Side-chain swaps in a minibinder against a MIP18 family-like protein

A tryptophan sits in a loop of the target, just ahead of a proline in a helix. The target is a MIP18 family-like domain-containing protein from an unclassified Candidatus Omnitrophota bacterium, and the sequence may be just one domain of it. The binder is a helical minibinder of 64 residues. Every structure and binding effect here is computed, and none is measured.

Target sequence: MPTREEVIEAVKQVYDPEIPVNVYDLGLIYEINVQGQKVVLKMTLTSQGCPSARELPDMVRTRIAVLPNVQDVDVQLVWDPAWNPSMISPQGKQILKLEDEY

Starting binder: SYFYSDEARYQWKKNRIKKMYKEKGLEKEFEKLLKKYTKKEEDKFLVLARLFLKFKLLEAKMNQ

Backbone model:
Amino acid sequence: MPTREEVIEAVKQVYDPEIPVNVYDLGLIYEINVQGQKVVLKMTLTSQGCPSARELPDMVRTRIAVLPNVQDVDVQLVWDPAWNPSMISPQGKQILKLEDEY
Amino acid sequence: SYFYSDEARYQWKKNRIKKMYKEKGLEKEFEKLLKKYTKKEEDKFLVLARLFLKFKLLEAKMNQ
Repeated sequence: MPTREEVIEAVKQVYDPEIPVNVYDLGLIYEINVQGQKVVLKMTLTSQGCPSARELPDMVRTRIAVLPNVQDVDVQLVWDPAWNPSMISPQGKQILKLEDEY
Repeated sequence: SYFYSDEARYQWKKNRIKKMYKEKGLEKEFEKLLKKYTKKEEDKFLVLARLFLKFKLLEAKMNQ
């Protein structure tokens, strides 16, 4: 079965089209559950109105699906809680130069 | 557009973010922050990302 760390590293290869930070460090991943050879992941988007971001769940699914020992991937797009920039990781804030503001 | 240039892509993103601020009555804040972030950062797309993130924080406070 895949490790949680392997799933995180795969997800970190997916970048938001508007913000040059991977979706994990942006705080867009709400849950990662590894259930044998199945991965169930809950994620959100920075905005419902961004057309380019609507492809992100499929991009995440694809990156997880190519991991060894993964046979099924369920990526669920959720809106609760609503994302806000305070959810960006310390590393993401450093990349975006937000240390002085939030 | 079929022929993306950095300038065309930048203007499209900038105008979209500016519209978001304007719809909340924050157009003057947008112009102020654009100048502030541009002085501190040479990457114009990172400036836009910071403007978008600041808007989302302001919007969250307004919906409080």

Each design is made from the running best and compared with it, and all swaps are in the binder. The starting binder, which the prediction cannot place reliably on the target, is the first running best.

Design 1 is K13→A/L53→K, trimming a lysine in helix 1 and putting a charge in helix 3. Neither old residue has contacts that can be trusted. The pair is predicted to be deleterious. The binder still has no dependable placement, so no contact explains the result.

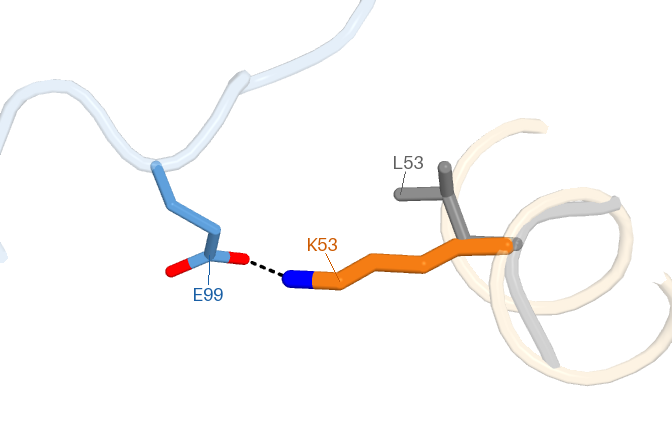
L53→K near target E99, with the old binder laid onto the new pose; the old side chain is gray, the new one orange and target residues blue. Each close-up shows one of several predicted models, with close polar atoms joined by dashes; the text follows the consensus of the predictions, so the two can differ.

Design 2, R50→I, replaces a helix 3 arginine, again without known partners, with a branched hydrophobic residue. Predicted affinity decreases. The pose remains uncertain and offers no structural reason.

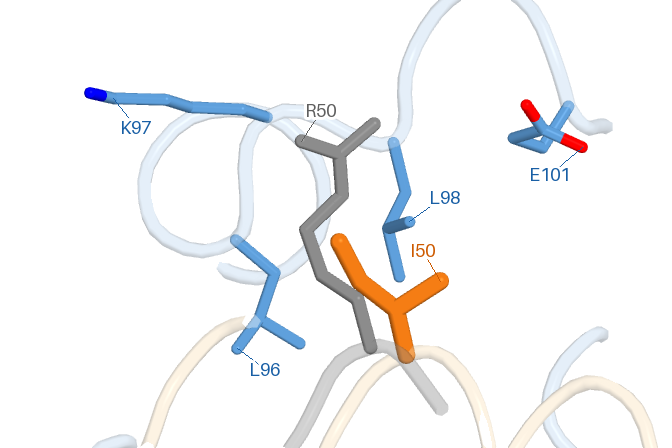
R50→I with target L96, K97, L98 and E101.

Design 3 is F45→Y/A49→V, adding a hydroxyl and enlarging an alanine one turn apart on helix 3. Neither old residue has an established contact. The modelled interaction gets much stronger, and this becomes the running best. The binder now has a well-defined pose, with V49 against target I19 and Y45 making no consistent contact. Valine plausibly supplies a hydrophobic surface that alanine is too small to offer, though neither swap is tested alone here.

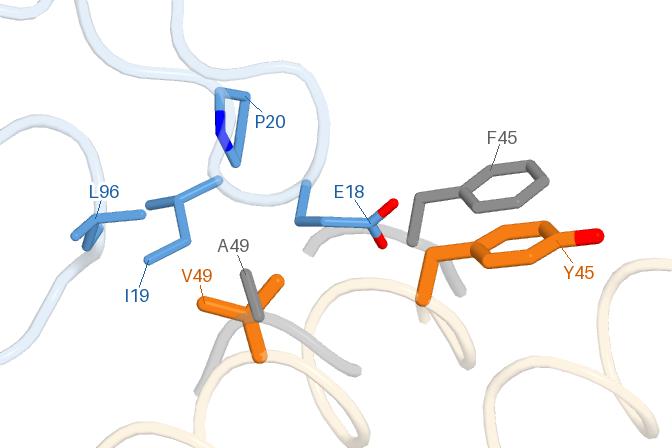
A49→V and F45→Y with target E18, I19, P20 and L96.

Design 4, L53→V/K56→I, puts two β-branched residues into helix 3. Binder L53 rests on target P85 and L98, while K56 lies along target W83 and P85 and hydrogen-bonds to the backbone of T46. This is expected to be a far weaker binder, and it has no reliable pose. Valine has less reach than leucine, and isoleucine cannot donate the lysine's hydrogen bond; either loss could be responsible.

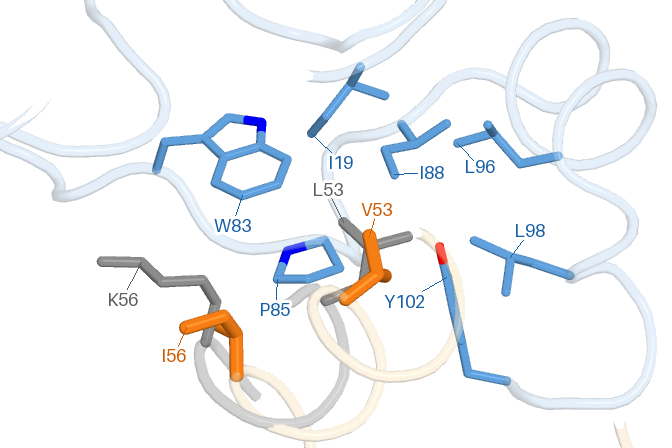
L53→V and K56→I with target I19, W83, P85, I88, L96, L98 and Y102.

In design 5, R50→E/F52→L reverses a charge and removes a ring. Binder R50 hydrogen-bonds to the backbone of target K97, and F52 covers target I19 and T46. Predicted affinity decreases sharply, and the placement becomes uncertain. Glutamate cannot donate to a backbone carbonyl and leucine offers less surface than phenylalanine, but the two effects cannot be separated.

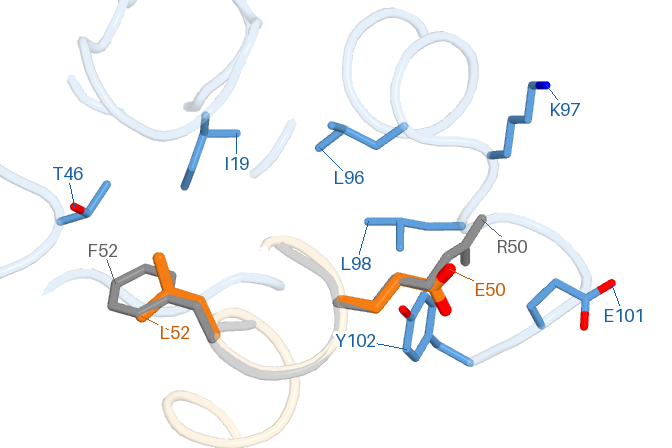
R50→E and F52→L, laid onto the earlier pose, with target I19, T46, L96, K97, L98, E101 and Y102.

Design 6 carries L53→T alone, at the leucine that touches target P85 and L98. The swap is predicted to be strongly deleterious, leaving no trustworthy pose. Threonine is short and partly polar, so it probably underfills a hydrophobic site. One change at this position is enough to unsettle the modelled complex.

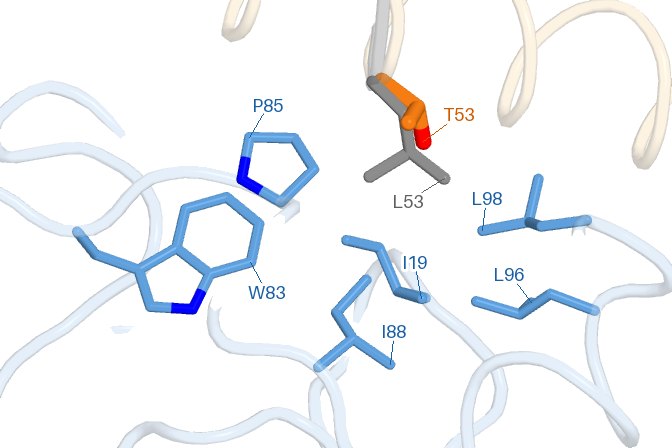
L53→T, laid onto the earlier pose, with target I19, W83, P85, I88, L96 and L98.

Design 7, F52→I, exchanges the ring lying on target I19 and T46 for an aliphatic side chain. The modelled interaction gets much weaker, and the binder loses its defined position. Isoleucine is also very hydrophobic, which suggests that the size or flat shape of the ring is what counts.

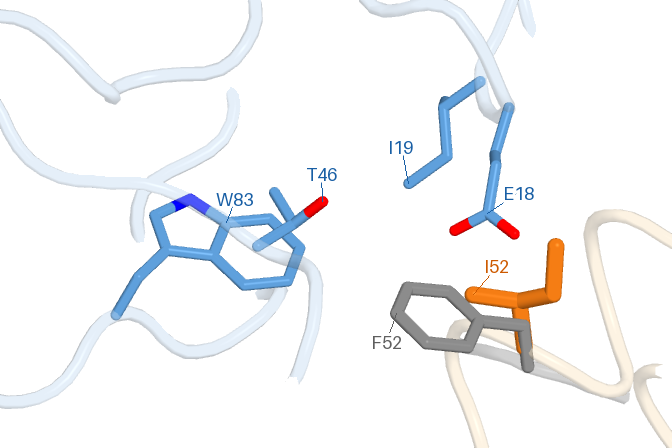
F52→I with target E18, I19, T46 and W83.

Design 8 is L46→E/F52→L. Binder L46 only grazes target P20, while F52 is the ring against target I19 and T46. A far weaker binder is expected, again without a dependable pose. Every design that removes the ring fares badly, so F52→L is the likelier cause, although the new glutamate may contribute.

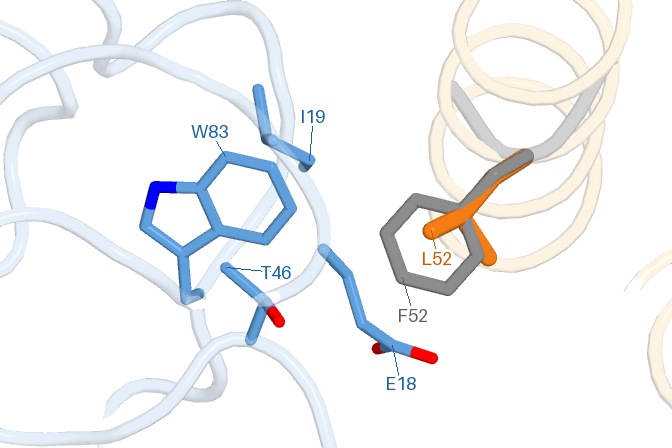
F52→L with target E18, I19, T46 and W83.

Design 9 combines R16→V/L57→I. In helix 1, R16 forms a salt bridge with target E18; in helix 3, L57 leans on target P85. Predicted affinity decreases. V16 finds no lasting partner, while I57 keeps target P85 and adds Y102. The cost could lie in the lost salt bridge or in placing two β-branched residues in helices, which they tend to disfavor.

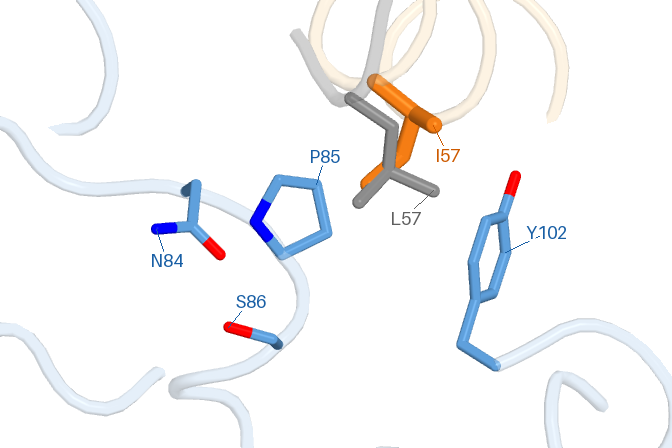
L57→I with target N84, P85, S86 and Y102.

Design 10, L53→M, offers a longer, more flexible side chain in place of the leucine on target P85 and L98. The modelled interaction gets weaker. Yet M53 keeps both partners and also reaches target I19, W83 and I88, and binder F52 picks up target S47. The contacts do not explain the decline; perhaps methionine pays more than leucine to be held in one conformation.

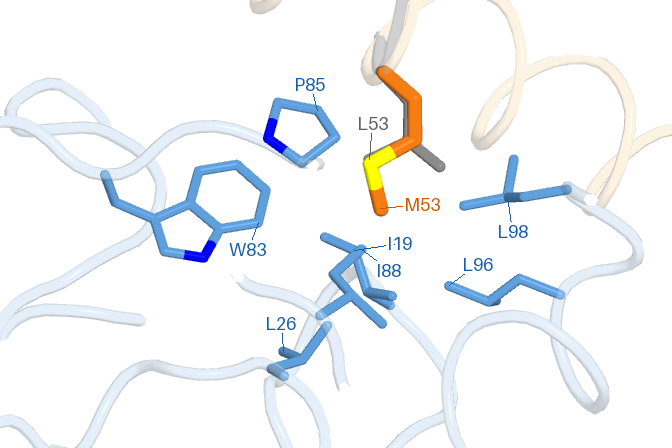
L53→M with target I19, L26, W83, P85, I88, L96 and L98.

Design 11 is K13→V, at a helix 1 lysine that also forms a salt bridge with target E18. The swap is predicted to be deleterious. V13 has no steady contact, and binder V49 comes off target I19, although L53 gains target W83. Valine seems too short to replace the lysine's contact with anything of its own.

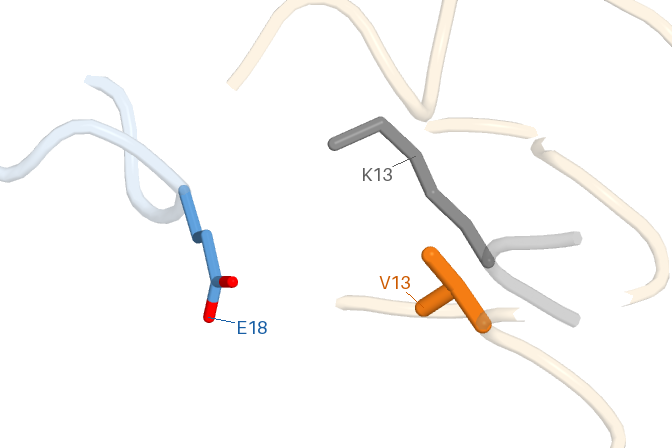
K13→V with target E18.

Design 12, R50→I/K56→W, changes two basic residues of helix 3. R50 bonds to the backbone of target K97; K56 bonds to that of target T46 and lies against W83 and P85. Predicted affinity decreases steeply, and the pose is no longer reliable. Both original hydrogen bonds are given up, and tryptophan may be too bulky for the lysine's place, but neither swap can be singled out.

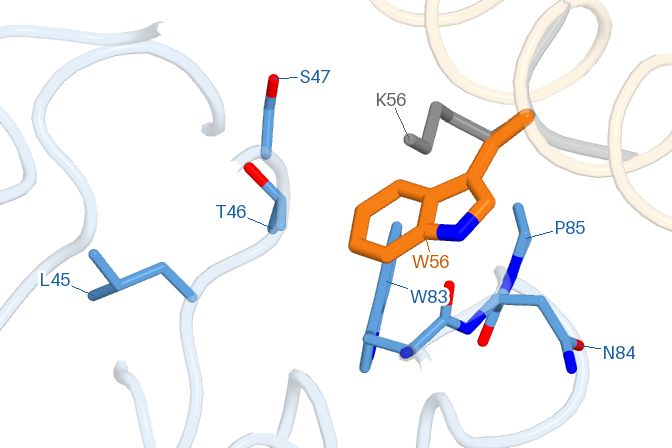
K56→W, laid onto the earlier pose, with target L45, T46, S47, W83, N84 and P85.

Design 13 tests R16→H, at the arginine paired with target E18. The change is predicted to be neutral, and the running best stays. H16 makes no consistent contact, while binder A60 now touches target N84. This salt bridge appears dispensable, at least with binder K13 still present, so its loss alone is an unlikely explanation for design 9.

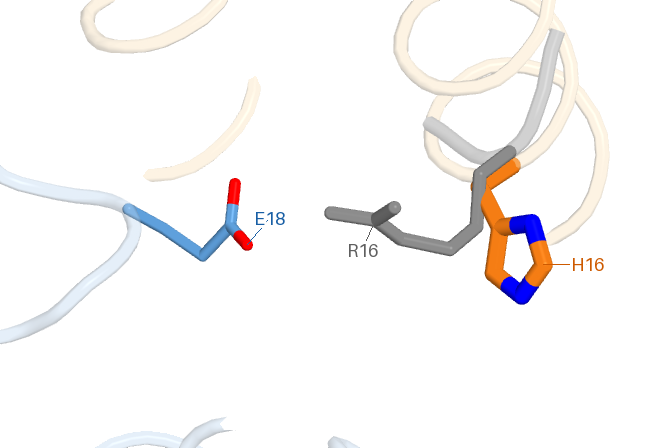
R16→H with target E18.

Design 14, L53→F, puts a ring where leucine meets target P85 and L98. The result is expected to be a much weaker binder. F53 contacts target I19, L26, T46, W83, I88, L96 and L98, but it leaves P85, and binder F52 loses target I19. The ring may wedge in at its neighbor's expense. Touching more of the target does not guarantee a better fit.

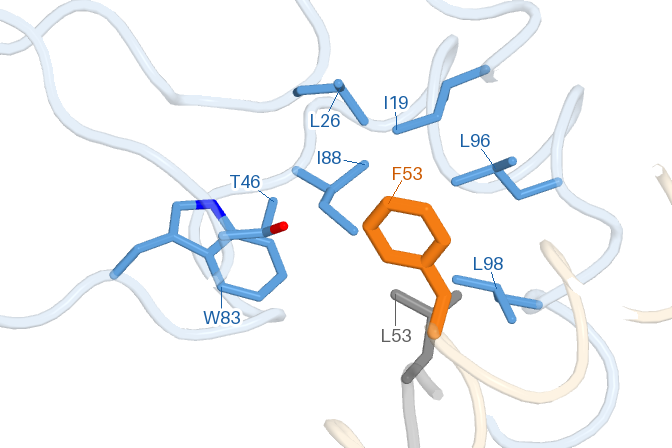
L53→F with target I19, L26, T46, W83, I88, L96 and L98.

Design 15 is R50→Y, at the arginine bonded to the backbone of target K97. Predicted affinity is essentially unchanged, and the swap is not kept. Y50 hydrogen-bonds to the backbone of target L96 and rests on L98. One backbone bond apparently substitutes for another, so a positive charge does not seem essential here.

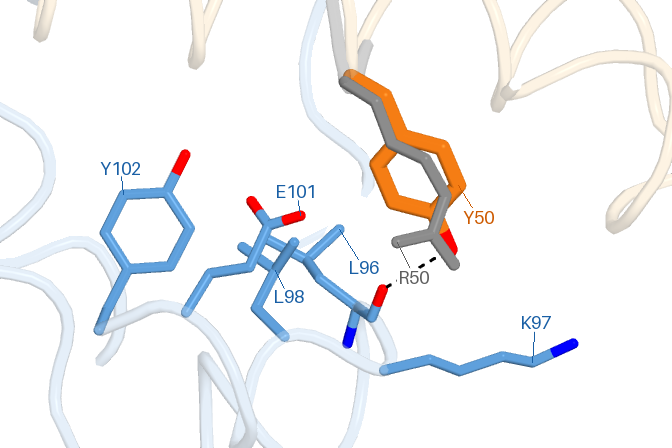
R50→Y with target L96, K97, L98, E101 and Y102.

Design 16, V49→A/R50→N, shortens the valine on target I19 and the arginine that reaches the backbone of target K97. The modelled interaction gets weaker. A49 only brushes target E18, I19 and P20. N50 hydrogen-bonds to target Y102 and the L96 backbone, and touches L98. Binder Y37 and K40 also meet target L98, and Y37 bonds to target E99, but binder L53 loses L98. The new contacts may not make up for looser hydrophobic packing at positions 49 and 53, though the share of each swap is unknown.

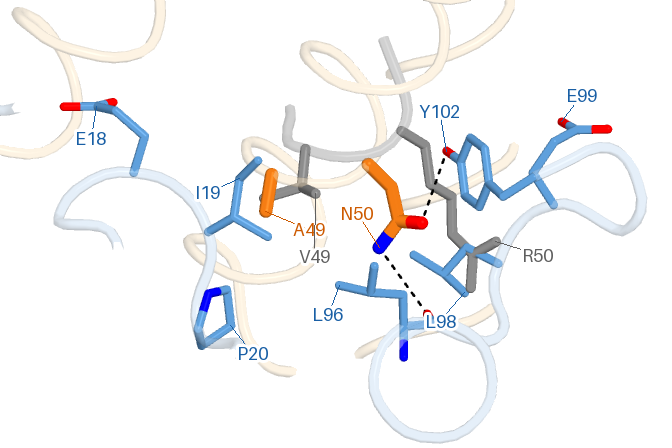
R50→N and V49→A with target E18, I19, P20, L96, L98, E99 and Y102.

Design 17, K13→F, replaces the lysine salt-bridged to target E18 with an aromatic residue. The swap is predicted to be beneficial and joins the running best. F13 lies against target E18. Around it, binder R9 bonds to the backbone of target P17, Y45 bonds to that of E18, and R16 touches target C50. Unlike valine, the ring is large enough to reach the glutamate, and it may help seat this target loop against the binder.

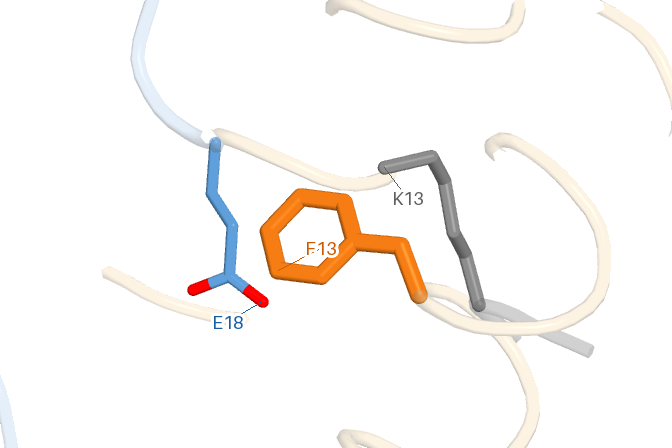
K13→F with target E18.

Design 18 is Y21→F, removing a hydroxyl from a helix 1 residue with no regular target contact. The modelled interaction holds about level, and the swap is left behind. F21 makes no steady contact either, as fits a position outside the interface.

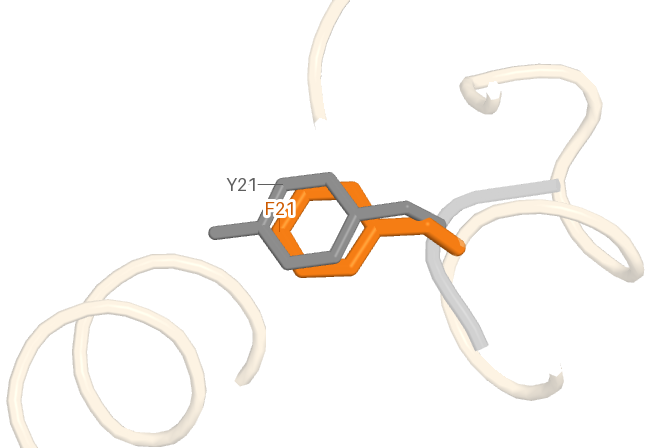
Y21→F, with no target residue close enough to be drawn.

Design 19, R50→K, keeps the charge of the arginine that bonds to the backbone of target K97. Predicted affinity increases, and this becomes the running best. K50 rests against target K97 without that bond, while binder L46 gains target L96 and binder K54 forms a salt bridge with target E101. The slimmer lysine may let its neighbors settle closer to the target.

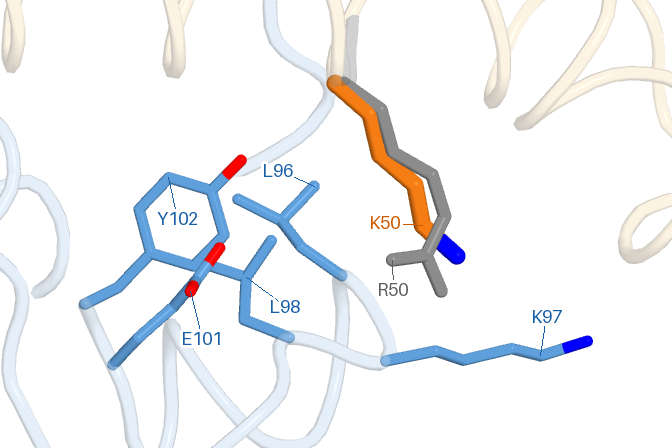
R50→K with target L96, K97, L98, E101 and Y102.

The best design overall is design 19, carrying K13→F/F45→Y/A49→V/R50→K. It has a confidently modelled interface and is expected to be a far stronger binder than the start.

Final binder: SYFYSDEARYQWFKNRIKKMYKEKGLEKEFEKLLKKYTKKEEDKYLVLVKLFLKFKLLEAKMNQ

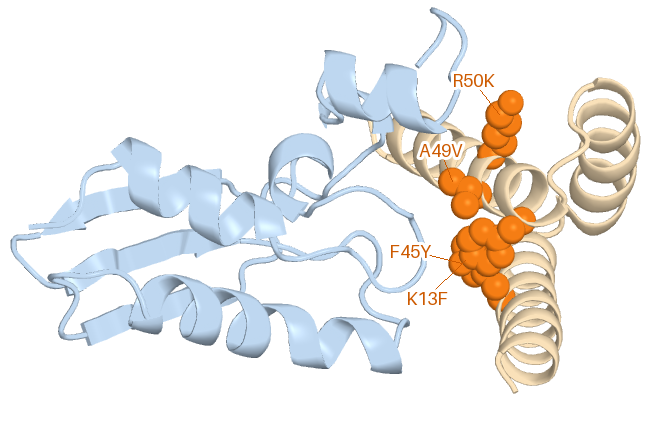
The whole final complex, with the target pale blue, the binder pale orange and the side chains that differ from the start as orange spheres.

Against this target, the predictions favor a helix with a closely fitted hydrophobic center. Binder position 53 faces target W83, P85, I88, L98 and Y102 and prefers leucine: threonine, methionine and phenylalanine each lower predicted affinity on their own. Position 52 favors phenylalanine over target I19, T46 and S47. Valine at 49 also covers target I19, and lysine at 56 combines packing on target W83 and P85 with a bond to the T46 backbone. Both look worth keeping, although they are only ever changed alongside another residue.

At the edges, the predictions favor an aromatic ring at binder position 13 against target E18, with R9 and Y45 bonding to the backbone of that loop. Lysine does best at 50, beside target K97, where it accompanies L46 on target L96 and the K54 salt bridge to target E101. Position 16 tolerates histidine, and position 21 is indifferent to its hydroxyl. The things to avoid are losing the ring at 52, shrinking or enlarging the leucine at 53, putting a short side chain at 13, and taking extra contacts as proof of a better fit.